The target is a bacterial DUF1810 domain-containing protein: MNDFDDFQRFLDAQNPVYAQVCDELKHGRKQSHWMWFVFPQIQGLGASAMAQRFALSSLAEAQAYLRHPILGPRLRETTQLVNLVGDRSIEEIFGYPDYLKFRSSVTLFARATNDNDVFVEALRKYFGGEADPRTLDLL

The starting design is a 91-residue minibinder: EEEEDEEEEEGGEAGERIIRQVRRYFDLIIRLYRRLADGPDLSRAERRRIRRRIEDLLRKVSDKYDDSATARRYIRRHRAKLRRARELARR

The two are predicted to dock like this:
């Protein structure tokens, strides 16, 4: 199963754990394994089966993800929760290497919509306003 | 249902090779952070180049070993060392 356009895979992965994801982010520390399917990246950044399964194939697919009536609001909510964490670096919130995945994800979604304040804020707050150039090169 | 099959760990020689490779990357990254912390004669441009090199290495390790249970365990145990080195290098 390596087809790249089935958003049901995100719902199936997120639904059992979404409340836990939000709780961990509200407390400012990721503690369980959900990075790949909560903060998706553009295809081409990771080699693992999980990275490939949950990669988005294009900017157009990221746009469709944001329009999804459940997944779009969830991405905005979780990104907002990260932005609301006080007095912690992104390395303290996600740890190496997951903070790099977060940067790649918010870079992708900042480019996917004009209504991107929550994603641009994440880049500004945690990454000095610097987008992930590897993500931009793959768009 | 059993929880035993989370991620298959690379055994034997393959696992030892992975640990040596990740350790070598971590040692290099830490050495670079120390140059930033202890190098009073570095120009601003040199510091930027070193920081870019560190970022490239961190991403290379992440990309290469994302699917390795052995590497993930090593990273989890040792990443505090990277963070401490980075904190010292901020000055």
């Amino acid at each position: 199963m390596n087809d790249f356009d089935d958003f049901q895979r995100f719902l199936d992965a997120q639904n059992p754990v979404y409340a836990q994801v939000c709780d961990e982010l509200k407390h400012g520390r990721k503690q369980s394994h959900w990075m790949w399917f909560v903060f998706p990246q553009i295809q081409g950044l990771g080699a693992s089966a999980m990275a490939q399964r949950f990669a988005l194939s294009s900017l157009a697919e990221a746009q469709a993800y944001l329009r999804h009536p459940i997944l779009g609001p969830r991405l905005r909510e979780t990104t907002q929760l990260v932005n609301l964490v006080g007095d912690r670096s992104i390395e303290e919130i996600f740890g190496y290497p997951d903070y790099l995945k977060f940067r790649s994800s918010v870079t992708l979604f900042a480019r996917a919509t004009n209504d991107n304040d929550v994603f641009v804020e994440a880049l500004r707050k945690y990454f000095g306003g610097e987008a992930d150039p590897r993500t931009l090169d793959l768009l | 249902e059993e929880e035993e099959d989370e991620e298959e760990e690379e055994g034997g020689e393959a696992g030892e090779r992975i640990i040596r490779q990740v350790r070598r990357y971590f040692d290099l990254i830490i050495r670079l952070y120390r140059r930033l912390a202890d190098g009073p004669d570095l120009s601003r441009a040199e510091r930027r180049r070193i920081r870019r090199r560190i970022e490239d290495l961190l991403r290379k390790v992440s990309d290469k070993y994302d699917d390795s249970a052995t590497a993930r365990r090593y990273i989890r145990r040792h990443r505090a060392k990277l963070r401490r080195a980075r904190e010292l290098a901020r000055r």

The site spans loops and helices of the target. At the start, binder residues F26, L58, I75, R79 and L82, from three helices, surround target loop residue Y96. Binder D66 reaches target W36, S48 and K101, and further salt bridges involve target E91, R103, D132 and R134. All structures and changes in binding described here come from computation, not measurement.

The first design carries L58W and I75W. What the pair does, basically, is reduce predicted binding. On binder helix 2, L58 lies against target Y96 and makes a backbone hydrogen bond to it, whereas W58 touches target Y96 and P97 without that bond. On helix 3, W75 only grazes the tyrosine that I75 rested on. The binder shifts, suggesting that two indole rings crowd this region. The starting design remains the running best.

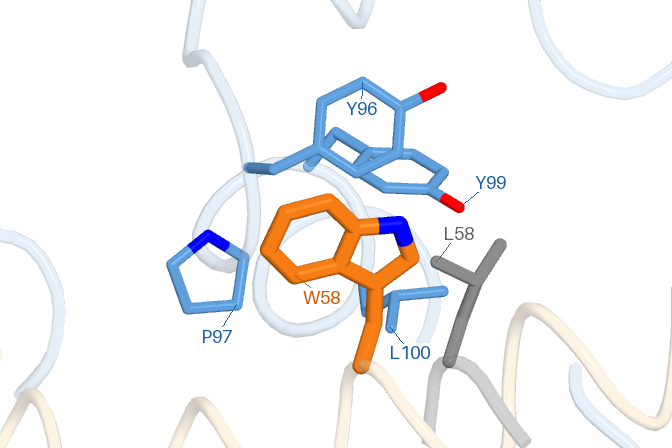
L58W near target Y96, P97, Y99 and L100, with the old side chain gray, the new one orange and target residues blue. Dashes in these pictures mark polar contacts in a single prediction; only those that persist from model to model count as bonds in the text.

One would expect the L58A and D63P variant, compared with the running best, to bind the target more weakly. A58 still touches target Y96 but lacks the hydrogen bond, and P63 exchanges a salt bridge with target R134 for contact with target A47. Alanine offers less nonpolar surface and proline may distort helix 2, so either could contribute. Neither is kept.

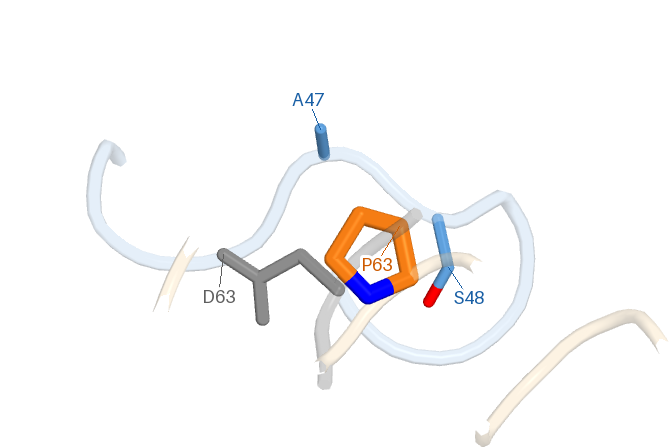
D63P near target A47 and S48, with the old binder laid onto the new pose.

Here I75V and R83F, both on helix 3, raise predicted binding. V75 keeps the contact with target Y96. Where R83 merely brushed target E91 and E92, F83 rests against target E91, Y96 and Y99. This added aromatic packing is a plausible source of the gain, although the mutations are not tested separately. Both are carried forward into the running best.

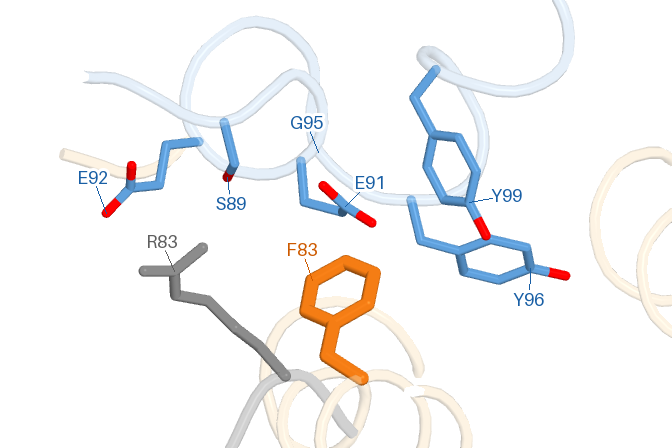
R83F beside target E91, E92, Y96 and Y99.

What D66L and R72H do is sharply reduce predicted binding. On helix 2, D66 hydrogen-bonds to target W36 and S48 and pairs with target K101; L66 only touches target P97, and the binder shifts. On helix 3, R72 hardly reached target H33, and H72 has no stable partner. Losing the carboxylate's polar network is the likelier cause, and both mutations are dropped.

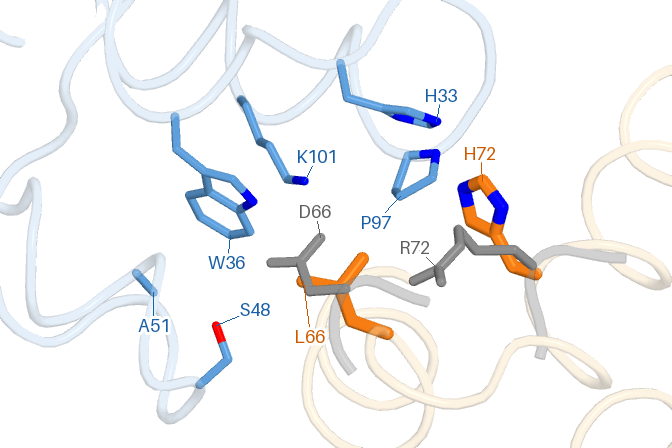
D66L and R72H with target H33, W36, S48, P97 and K101.

The S62A variant would be expected to bind more weakly than the running best. Both serine and alanine at this helix 2 position sit against target P97, so the contacts do not explain the loss. Serine stays.

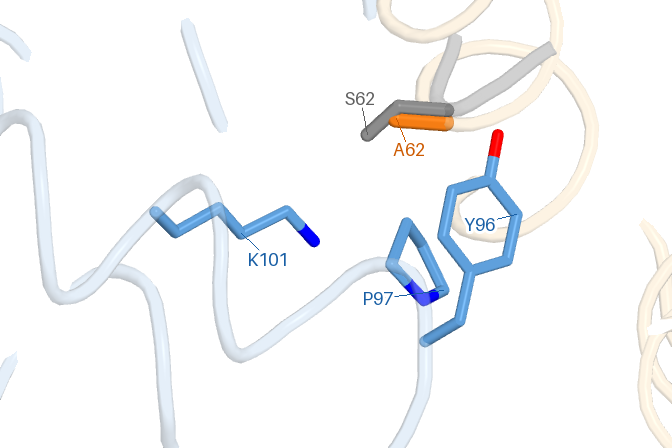
S62A beside target Y96, P97 and K101.

Here R52D and Y65K, both on helix 2, lower computed binding. D52 replaces a close approach of like charges at target R134 with a backbone hydrogen bond, while K65 trades packing on target P97 for a salt bridge with target D98. Other contacts form too, but binder L58 loses its hydrogen bond to target Y96, and binder V61 and S62 lose their packing. Better charge matching apparently fails to offset these losses, and the pair is set aside.

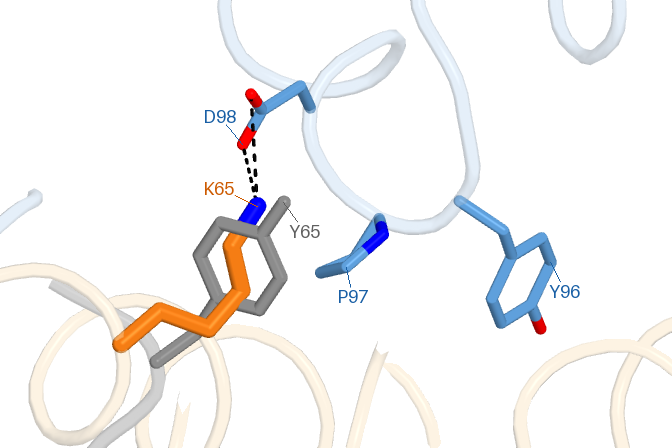
Y65K near target Y96, P97 and D98.

The effect of D66R and L82K is a large drop in predicted binding. No reliable bound arrangement emerges, so new contacts cannot be described. Arginine would put a positive charge where D66 paired with target K101, and lysine another where L82, on helix 3, covered target Y96. Either could be disruptive, and neither is retained.

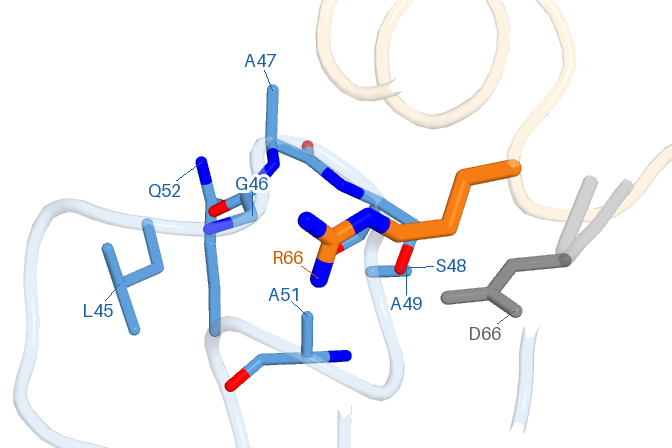
D66R near target A47, S48, A49 and A51, with the variant laid onto the earlier design's pose.

One would expect the E3Y and L58Y variant to bind far more weakly than the running best. In a binder loop, Y3 lies against target Q31 and H33, where E3 only skimmed the histidine. Y58 preserves leucine's contacts with target Y96 and L100, including the backbone hydrogen bond. Binder R86 stops packing against target E91, but that hardly explains so large a decline. The running best is unchanged.

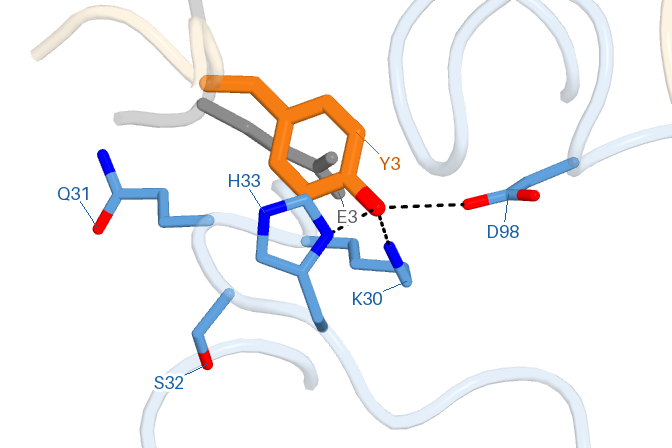
E3Y beside target K30, Q31, H33 and D98.

Here R59W raises predicted binding. On helix 2, R59 made a hydrogen bond to target S104 and a salt bridge with target D132. W59 instead spreads across target L45, G46, L100, K101 and R134. The broad indole probably suits a surface formed by leucines and the aliphatic stems of lysine and arginine. As the only mutation in this design, it accounts for the gain and joins the running best.

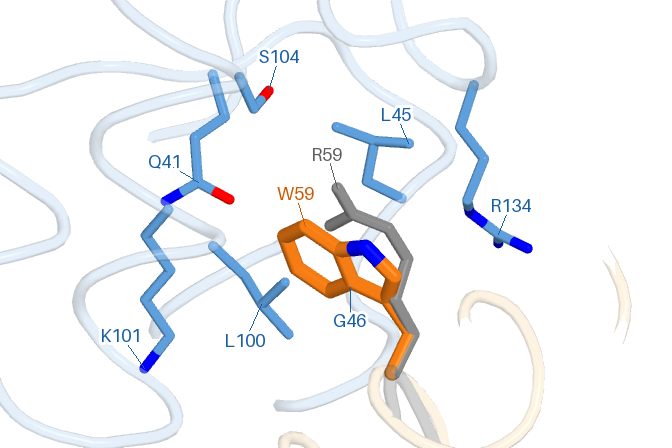
R59W among target L45, G46, L100, K101, S104 and R134.

What E55N and S62A do is greatly reduce modelled binding. On helix 2, E55 paired with target R103 while lying near the like-charged target D132; N55 scarcely reaches target L100 and R134. A62 still meets target P97, but binder F26, W59 and R86 each lose some packing. S62A was already unfavorable alone, so the decline cannot simply be assigned to the missing salt bridge. Both mutations are discarded.

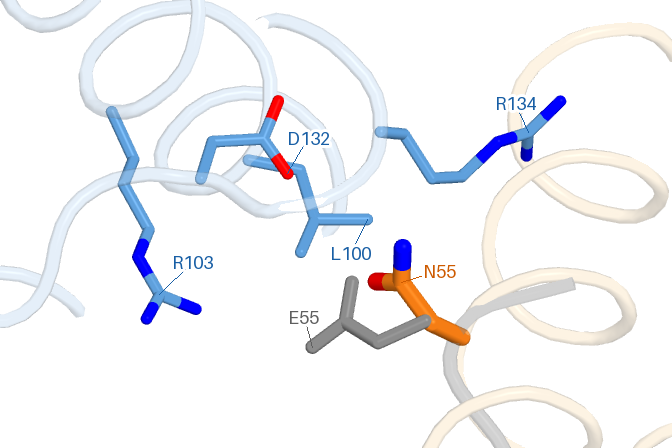
E55N with target L100, R103, D132 and R134.

Compared with the running best, the E3Y and D63L variant is expected to bind more weakly. Binder residue 3 moves from target H33 to target W36. D63 lay along target G46 and A47 and hydrogen-bonded to the latter's backbone, whereas L63 makes only glancing contact with target L45. The binder shifts, perhaps because leucine cannot replace that polar attachment to the loop. The pair is not kept.

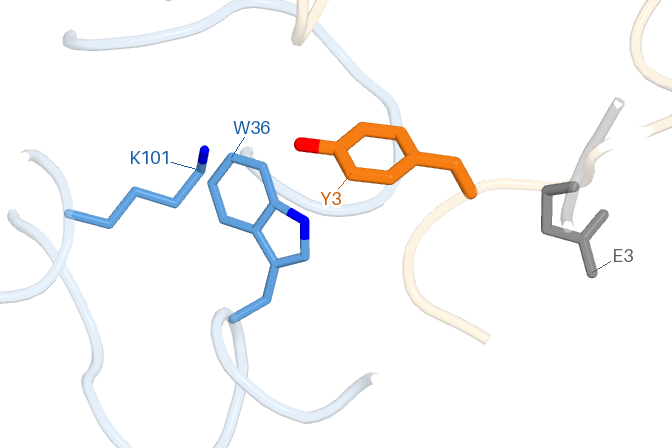
E3Y near target W36 and K101, with the old binder laid onto the new pose.

Here D63N lowers predicted binding. N63 keeps the hydrogen bond to the backbone of target A47, but neither it nor binder W59 rests on target G46 any longer, and binder R86 leaves target Y99. Since the two side chains are similar in size, the carboxylate itself may help seat helix 2 against the loop. Aspartate stays.

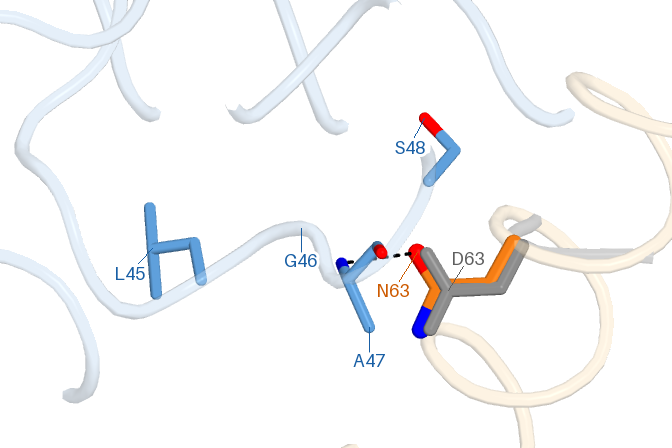
D63N beside target L45, G46, A47 and S48.

What E55Q and V61M do, basically, is leave predicted binding about as it was. Q55 gives up both the salt bridge with target R103 and the repulsion from target D132, only brushing target L100 and R134. M61, on helix 2, touches target Y96 as valine did. Binder W59 and S62 gain contacts while binder F26 leaves target Y96, so gains and losses may cancel. The running best stands.

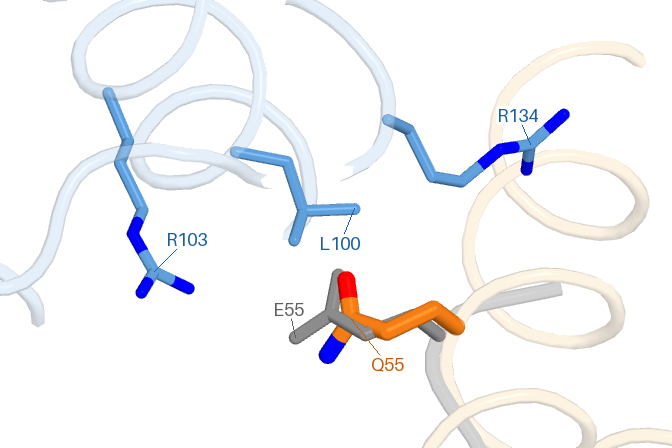
E55Q near target L100, R103 and R134.

One would expect the L58F variant to bind less tightly than the running best. F58 retains leucine's backbone hydrogen bond and its packing against target Y96 and L100, yet binder F26 loses target Y96 and binder R86 loses target Y99. The larger ring may disturb neighboring packing, and leucine is retained.

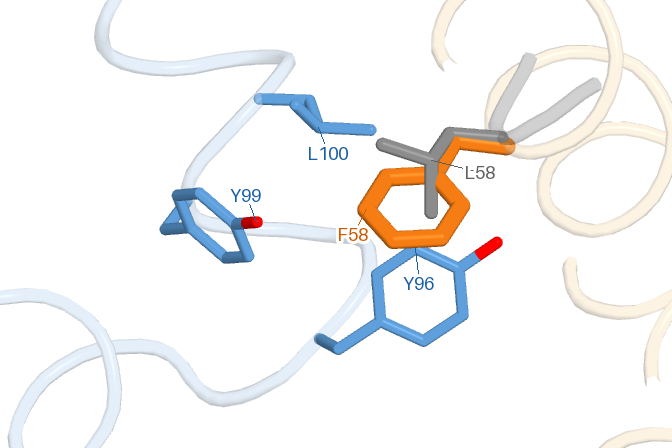
L58F beside target Y96, Y99 and L100.

Here R24E and V61G raise computed binding. Position 24, on binder helix 1, has no lasting target contact as either residue. G61 largely gives up valine's contact with target Y96, while binder S62 gains a backbone hydrogen bond to that tyrosine. Removing bulk may let helix 2 settle more favorably, but an effect of the charge reversal cannot be excluded. Both mutations enter the running best.

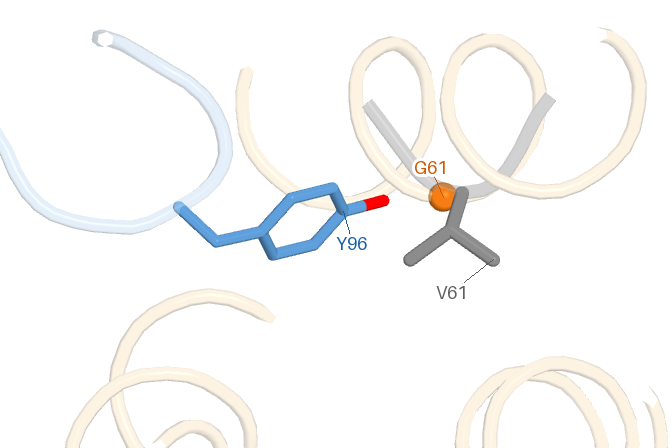
V61G next to target Y96.

What L58F and D63F do is markedly reduce predicted binding. F58 still lies against target Y96 and L100 but loses the backbone hydrogen bond. F63 leaves target G46 and A47 for target L100 and K101. The binder shifts, its D67 reaching target A49 and M50 and its E3 losing a salt bridge with target K30. The two rings probably displace helix 2, and neither is kept.

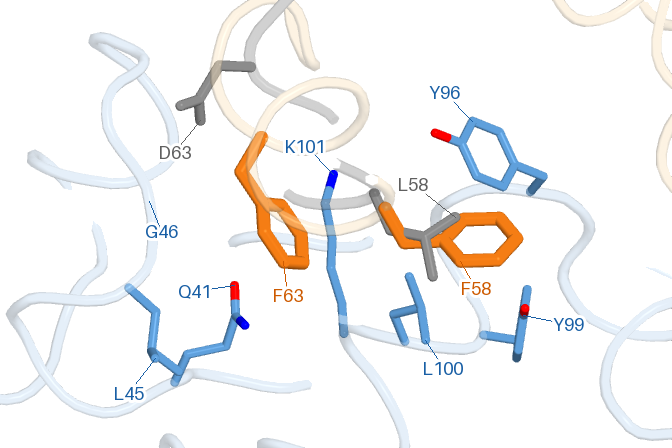
D63F and L58F with target L45, G46, Y96, L100 and K101.

The best design overall carries R24E, R59W, V61G, I75V and R83F, and is predicted to bind far better than the start: EEEEDEEEEEGGEAGERIIRQVREYFDLIIRLYRRLADGPDLSRAERRRIRRRIEDLLWKGSDKYDDSATARRYVRRHRAKLFRARELARR

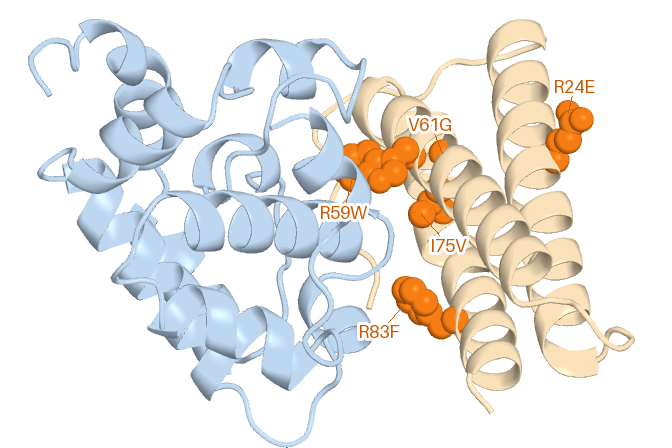
The final complex, with the target pale blue, the binder pale orange and side chains that differ from the start as orange spheres.

For this target, the predictions favor a closely fitted, mostly nonpolar enclosure of target Y96, made by binder F26, L58, V75, R79, L82 and F83, with backbone hydrogen bonds from binder L58 and S62. Leucine is preferred at binder position 58, since every design with alanine or an aromatic there fares worse, and serine is preferred to alanine at 62. Large rings suit other places: tryptophan at binder position 59 covers the patch around target L45 and L100, and phenylalanine at 83 reaches target Y99. Support for binder F83, like that for G61, comes only from paired mutations.

The predictions also favor aspartate at binder position 63, facing the backbone of target A47, and at 66, facing target W36, S48 and K101. Salt bridges from binder E3, D56 and R86 to target K30, R134 and E91, respectively, add to the modelled interface. The changes to avoid are replacing the aspartate at 63 or 66, resizing position 58, and adding charge pairs at the expense of packing around target Y96 and P97.